Client: The target is a Holliday junction resolvase: MKTKYKGYRVERKIKQNLEREGWIVVRAGGSFGKADLVCIKKGVCVFFQVKSTRKDKIYYKGYMGKMLEGFPFYVVVDFGYGDIEVFEPANVLEKGKGENFEEFIRKFC

The starting nanobody, numbered sequentially along its chain, is: QVQLQESGGGLVQAGGSLRLSCAASGNISDIIFMGWYRQAPGKEREFVAAIMIGGITGYADSVKGRFTISRDNAKNTVYLQMNSLKPEDTAVYYCASDFKEYWGQGTQVTVSS

Here is the predicted structure of the unmutated complex.
């Protein structure tokens, strides 16, 4: 599998988790190189950049703004073994320092 | 596939109001995002406001509390109500859909002191 397809599988996993919790999820490809997903639920719209690693941290080099096109922007990191965490953009995103992904997406019920 | 037509621009005194319209036509059933952007002379185009499928809205900090975006689904038209206008709001205002894939022609808004 090529690196592009590996990243696509992680995005698909995140998308499926969101959809299971009642979110509408659209890929933000094309004109939006800054985010991977647009996620919409009951009065909320957020942008996600999706990353994955097996290490305890990621040195994030992407978009650093807290807002994108008027909506909140977050980085979602899949650390493996069921550990998916949500971060505001920062230079270093450390395992255990983010918000639990499932708790994050459920708080908008 | 999507055509956007803006209207409602003009000259207005500071403190005044204008309402911009963006009518969408063509293959509109899949539109997820409609937004307003503006460009002042010598500046880069900047985001102003957006409305998503489901009616969720977002605004640039510089216009929050003064501008309101809304949608009339029966007319496939998005509006930007601009209140408490300031000279720094002077720009060409552009409507865009589906994350900037489709653009209107622009409408000039001029706010005088």
């Amino acid at each position: 599998m090529k690196t592009k397809y590996k990243g696509y599988r992680v995005e698909r996993k995140i998308k499926q988790n969101l959809e299971r919790e009642g979110w509408i999820v659209v890929r933000a490809g094309g004109s939006f190189g800054k985010a991977d997903l647009v996620c919409i639920k009951k009065g909320v719209c957020v942008f996600f950049q999706v990353k994955s690693t097996r290490k305890d941290k990621i040195y994030y080099k992407g978009y650093m703004g807290k807002m994108l096109e008027g909506f909140p922007f977050y980085v979602v990191v899949d650390f493996g073994y069921g550990d998916i965490e949500v971060f505001e953009p920062a230079n270093v995103l450390e395992k255990g320092k983010g918000e639990n992904f499932e708790e994050f997406i459920r708080k908008f019920c | 596939q999507v055509q956007l037509q803006e209207s409602g621009g003009g000259l207005v005194q500071a403190g005044g109001s204008l309402r911009l319209s963006c009518a969408a036509s063509g293959n509109i059933s899949d539109i997820i995002f409609m937004g307003w952007y503006r460009q002042a002379p010598g500046k880069e185009r900047e985001f102003v406001a957006a409305i998503m499928i489901g009616g969720i809205t977002g605004y640039a900090d510089s216009v929050k509390g003064r501008f309101t975006i809304s949608r009339d689904n029966a007319k496939n038209t998005v509006y930007l109500q601009m209140n408490s206008l300031k000279p720094e709001d002077t720009a060409v205002y552009y409507c865009a859909s589906d994350f900037k894939e489709y653009w209107g022609q622009g409408t000039q808004v001029t706010v005088s002191s």

Consultant: All the structures and binding changes discussed here are computed predictions, not measurements.

Client: What does I32T/I53M/G58R/F99R do to the nanobody?

Consultant: It comes out behind in the prediction. The substitutions span all three CDRs, but neither this mutant nor the start is placed reliably on the target, so contacts cannot explain the difference. The start remains the current lead.

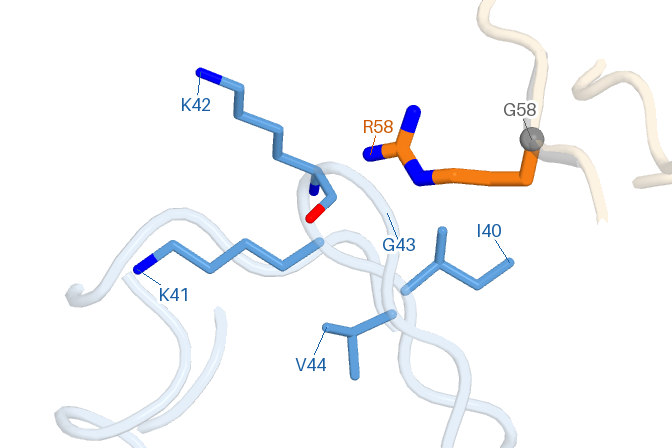
G58R near target I40 and K41 to V44, with the old binder laid onto the new pose; old side chains are gray, new ones orange and target residues blue. Each close-up shows one of several predicted models, with close polar atoms joined by dashes; only those that persist from model to model count as bonds in the text.

Client: And A50P/K100N?

Consultant: Predicted affinity decreases. Proline restricts the backbone in CDR2 and asparagine removes a charge from CDR3, but with the pose still uncertain, neither can be singled out.

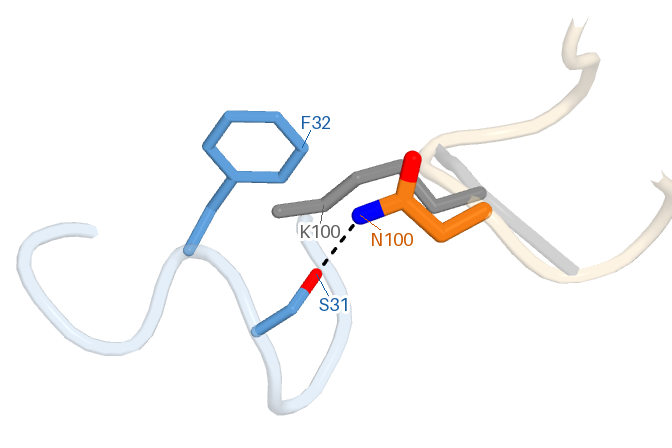
K100N near target S31 and F32, with the old binder laid onto the new pose.

Client: What about G54L?

Consultant: It is expected to help. The model now settles on a pose, with the new CDR2 leucine against I40 on a target strand. Glycine has no side chain to offer, so added hydrophobic contact plausibly anchors the loop. This mutant becomes the current lead.

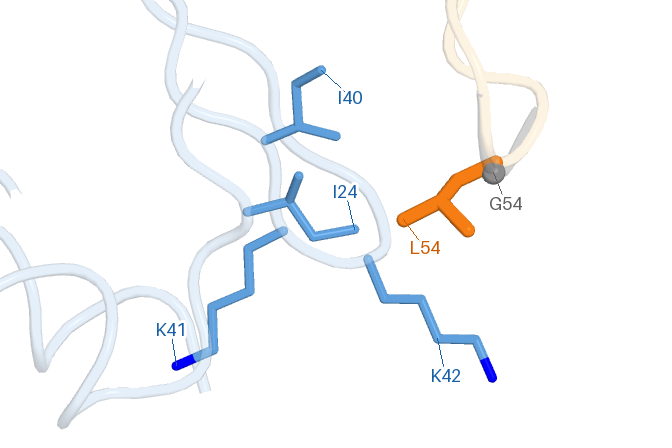
G54L with target I24, I40, K41 and K42.

Client: How does A50N/L54I/I56F/T57I compare with that?

Consultant: Predicted affinity decreases sharply, and the pose becomes unreliable. In the current lead, binder L54 meets target I40, and binder I56 lies against target G43, V44, C45 and F71. Binder A50 grazes target E69 and F71, and T57 grazes F71. Reshaping so much of CDR2 may spoil its fit, though no single substitution can be blamed.

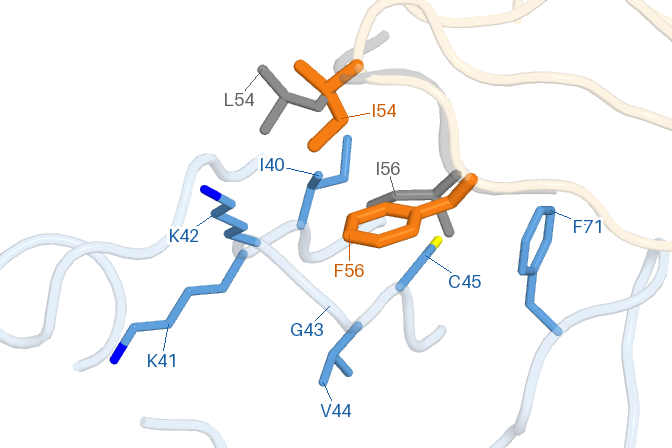
I56F and L54I with target I40 to C45 and F71.

Client: What happens with I56V?

Consultant: This is predicted to stabilize the complex. Valine keeps isoleucine's contacts with target G43, V44, C45 and F71, while binder M52 gains target I40 and binder L54 reaches target K41. Being one carbon smaller may let the loop sit closer. I56V joins the current lead.

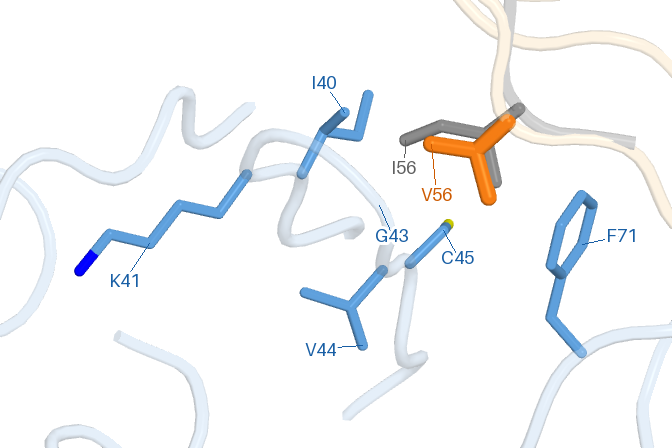
I56V with target I40, K41, G43, V44, C45 and F71.

Client: And F33Y/L54R?

Consultant: The pair is expected to hurt. Binder F33, in CDR1, has no consistent partner, and tyrosine only brushes target E69. Arginine at 54 keeps leucine's contacts with target I24 and I40 but loses K41. A positive charge may sit poorly between hydrophobic residues and a lysine, although the two effects cannot be separated.

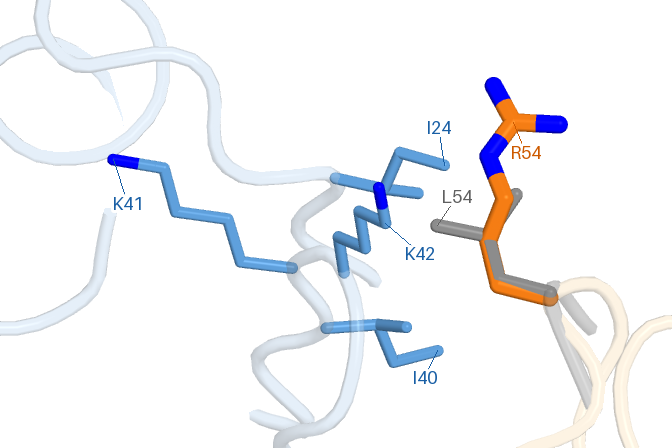
L54R with target I24, I40, K41 and K42.

Client: Does I53L change anything?

Consultant: Predicted affinity is essentially unchanged. Binder I53 touches target I24 and I40; leucine holds only I24, and binder M52 also loses I40. This part of CDR2 seems to tolerate some repacking, but the current lead keeps isoleucine.

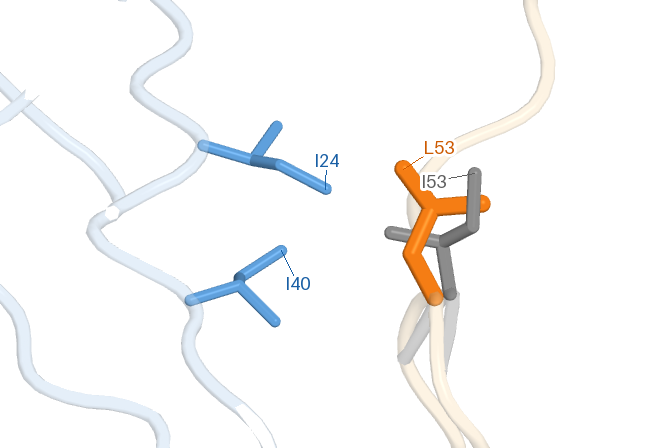
I53L with target I24 and I40.

Client: What about G58R by itself?

Consultant: It is predicted to be very harmful, and no dependable pose remains. Binder G58 lies just within reach of G70 and F71 in a target loop. There may be no room for arginine, or CDR2 may need glycine's backbone freedom.

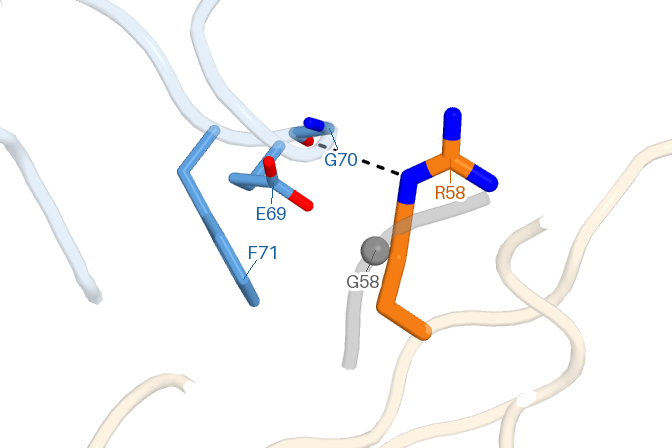
G58R with target E69, G70 and F71.

Client: How does L54E fare?

Consultant: It comes out behind in the prediction. Like arginine, glutamate retains target I24 and I40 but loses K41, despite being opposite in charge to that lysine. This suggests that position 54 is better served by hydrophobic packing than by a charge.

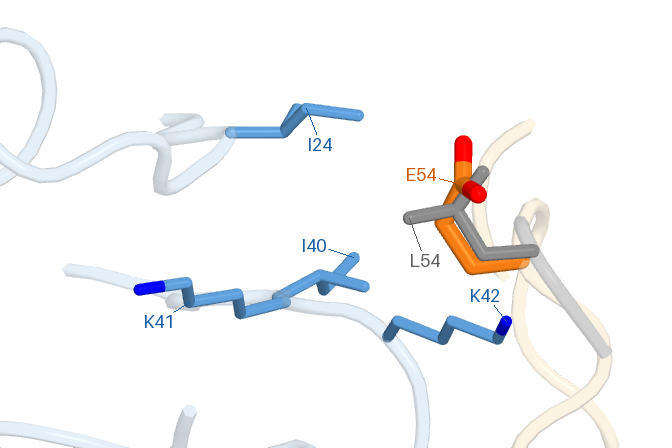
L54E with target I24, I40, K41 and K42.

Client: And I53F/V56A/Y59L/F99H?

Consultant: These are predicted to destabilize the complex greatly, leaving its arrangement uncertain. They alter binder I53 on target I24 and I40, shrink binder V56 in its niche, and replace binder Y59, which skims target G70. In CDR3, the more polar histidine replaces F99, which rests on target F32 and V38. Several hydrophobic contacts change together, so the cause is unresolved.

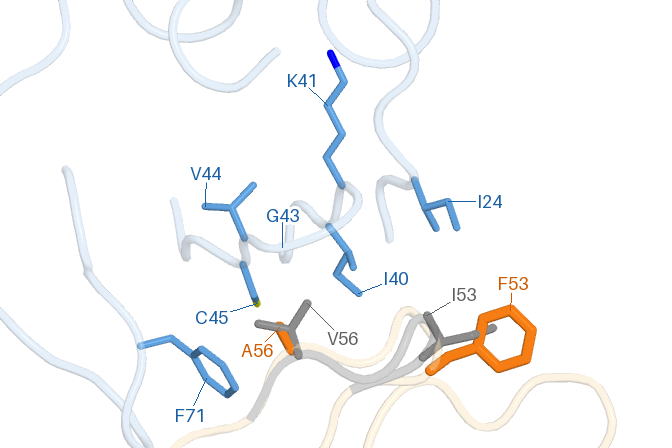
V56A and I53F, laid onto the earlier design's pose, with target I24, I40, K41, G43 to C45 and F71.

Client: What does M52V/V56T do?

Consultant: It is predicted to be neutral. Valine at 52 keeps methionine's contacts with target I40, C45 and F71. Threonine at 56 holds target G43 and V44 but loses C45 and F71, while binder F33 picks up F71. Gains and losses may cancel, and the current lead stays.

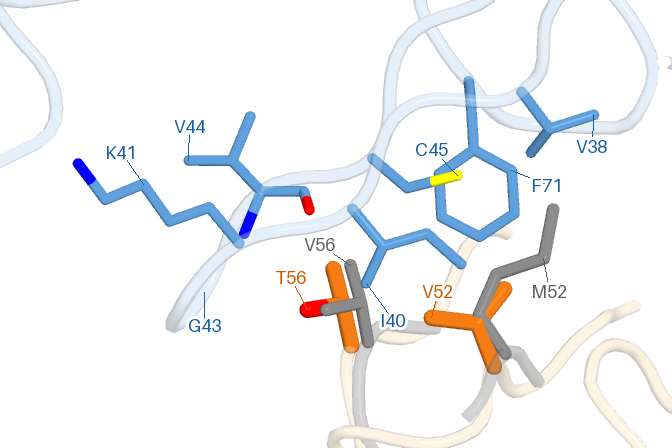
V56T and M52V with target V38, I40, K41, G43 to C45 and F71.

Client: And V56T alone?

Consultant: Predicted affinity decreases steeply. Threonine retains target G43, V44 and F71 but loses C45. It is shaped like valine, with a hydroxyl replacing a methyl, so polarity in a hydrophobic niche is the likely problem. Since the previous mutant differs only by M52V, that substitution appears to offset the penalty.

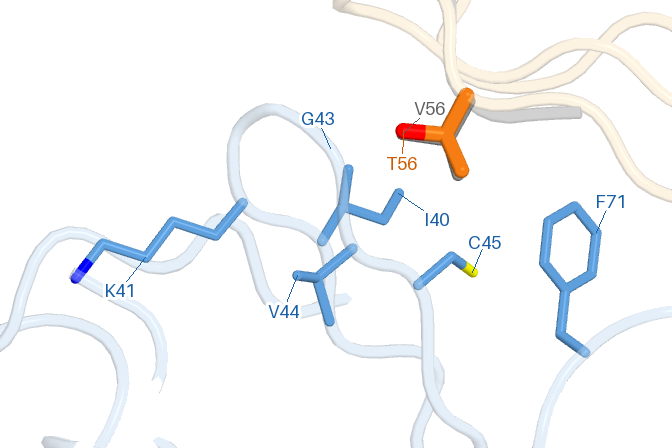
V56T with target I40, K41, G43, V44, C45 and F71.

Client: What about M52V/E101R?

Consultant: This mutant comes out ahead in the prediction. Binder V52 keeps target I40, C45 and F71, binder F33 again gains F71, and binder F99 adds target A28. In CDR3, E101 only brushes target S31, and arginine has no lasting partner. The compact valine may let its neighbors pack better, but the charge reversal could also contribute. Both enter the current lead.

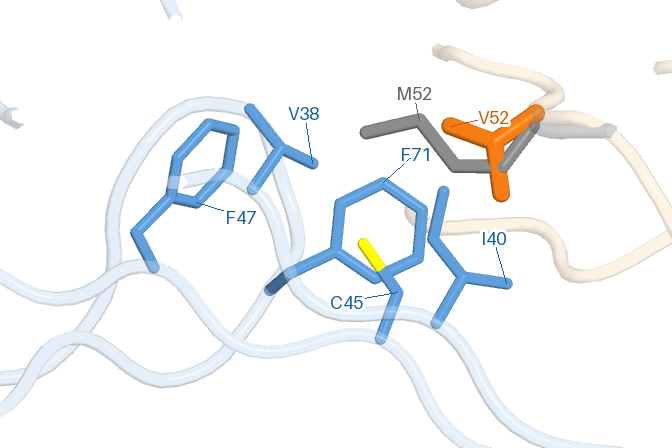
M52V with target V38, I40, C45, F47 and F71.

Client: How does A50G/L54A/T57D/F99A do?

Consultant: It is expected to hurt badly, and the model no longer places the binder reliably. Alanines remove most of L54, which covers target I24, I40 and K41, and the ring of F99, which covers target A28, F32 and V38. Lost packing is a plausible cause, though A50G and T57D also alter residues bordering target F71.

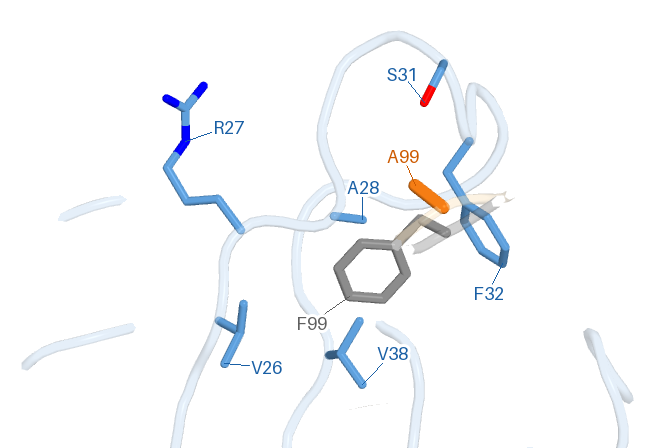
F99A, laid onto the earlier design's pose, with target V26 to A28, S31, F32 and V38.

Client: And A50G/F99V?

Consultant: Predicted affinity decreases. Valine keeps the backbone hydrogen bond from binder position 99 to target S31 but loses the packing on A28, F32 and V38. Glycine at 50 still grazes target F71, though no longer E69. The missing ring seems the likelier cause, but it is not isolated.

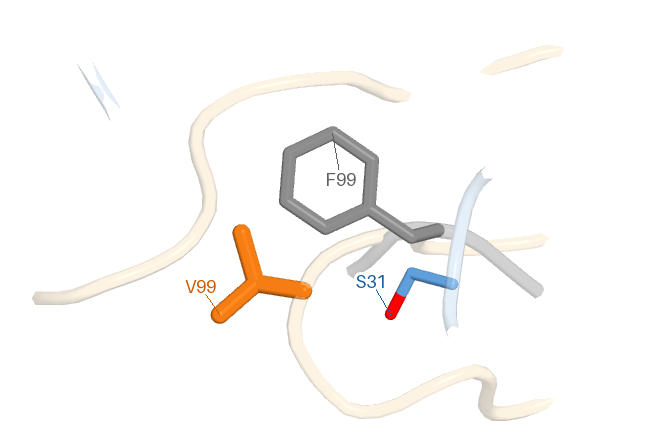
F99V near target S31, with the old binder laid onto the new pose.

Client: What happens with D30N/I32V/G55D/F99W?

Consultant: Predicted affinity increases. Tryptophan keeps target F32 and V38 and reaches target F47, giving up A28 and the hydrogen bond to S31. Binder V32 touches target V26 as isoleucine does, positions 30 and 55 have no regular partner before or after, and binder F33 loses target F71. The larger ring may fill the hydrophobic surface better, but the credit belongs to the set. All four pass into the current lead.

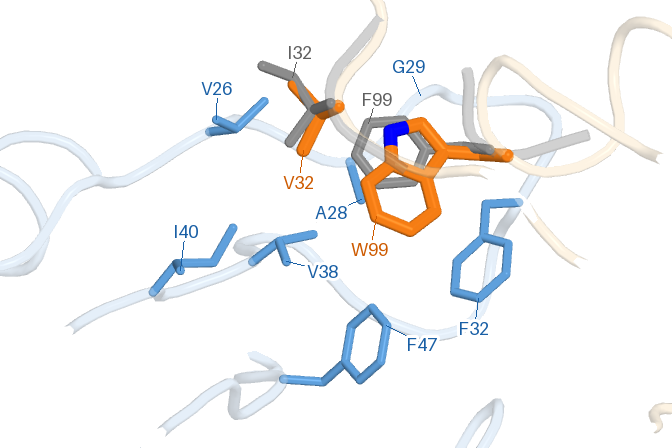
F99W and I32V with target V26, A28, G29, F32, V38, I40 and F47.

Client: And Y59F?

Consultant: It is predicted to be harmless, with no real gain. Either ring makes only glancing contact with target G70, so the hydroxyl on this CDR2 residue seems to matter little. The current lead keeps tyrosine.

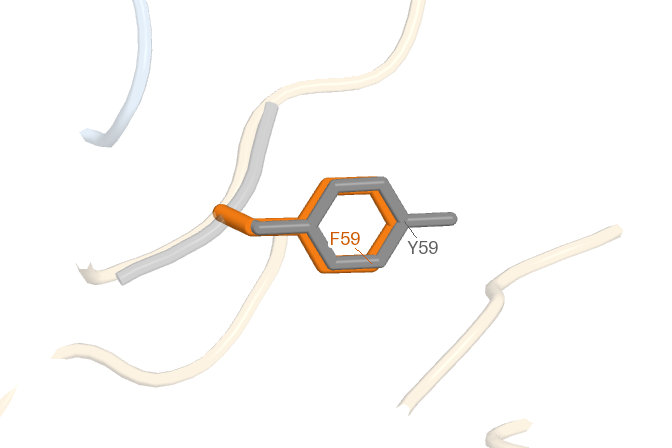
Y59F, with no target residue close enough to be drawn.

Client: Which design is best overall?

Consultant: The one carrying D30N/I32V/M52V/G54L/G55D/I56V/F99W/E101R. It comes out far ahead of the start in the prediction, and its interface is modelled with confidence. Its sequence is: QVQLQESGGGLVQAGGSLRLSCAASGNISNIVFMGWYRQAPGKEREFVAAIVILDVTGYADSVKGRFTISRDNAKNTVYLQMNSLKPEDTAVYYCASDWKRYWGQGTQVTVSS

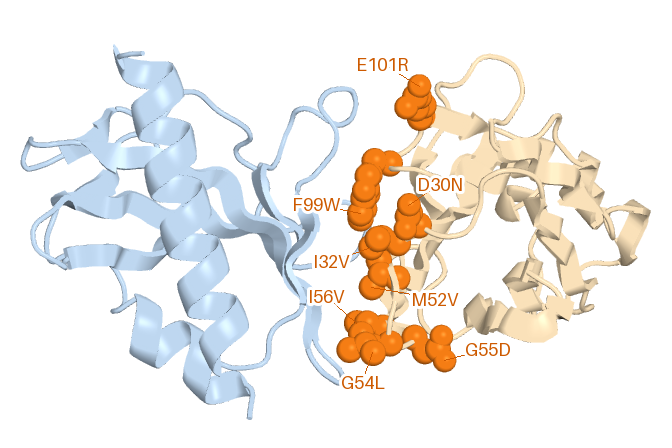
The whole final complex, with the target pale blue, the binder pale orange and side chains that differ from the start as orange spheres.

Client: So what does this target want from a binder?

Consultant: The predictions favor hydrophobic side chains of the right size against its strands. CDR2 carries much of the interface: V52 on target I40, C45 and F71; isoleucine or leucine at 53 on target I24; L54 across target I24, I40 and K41; and the small, nonpolar V56 against target G43 to C45 and F71. G54L and I56V each have support as single substitutions.

At binder position 99, the predictions lean toward a large aromatic ring covering target F32, V38 and F47, while binder V32 covers target V26. Polar contacts center on target E69, which forms a hydrogen bond with framework Y37 and a salt bridge with binder K100. Binder F33 and framework F47 also lie against E69, with the latter reaching target G70 and K100 reaching target F32. These contacts are modelled, but none is tested by a single substitution.

The predictions argue against a charge at binder position 54, threonine at 56 and arginine at 58, and, less certainly, against small side chains at 99.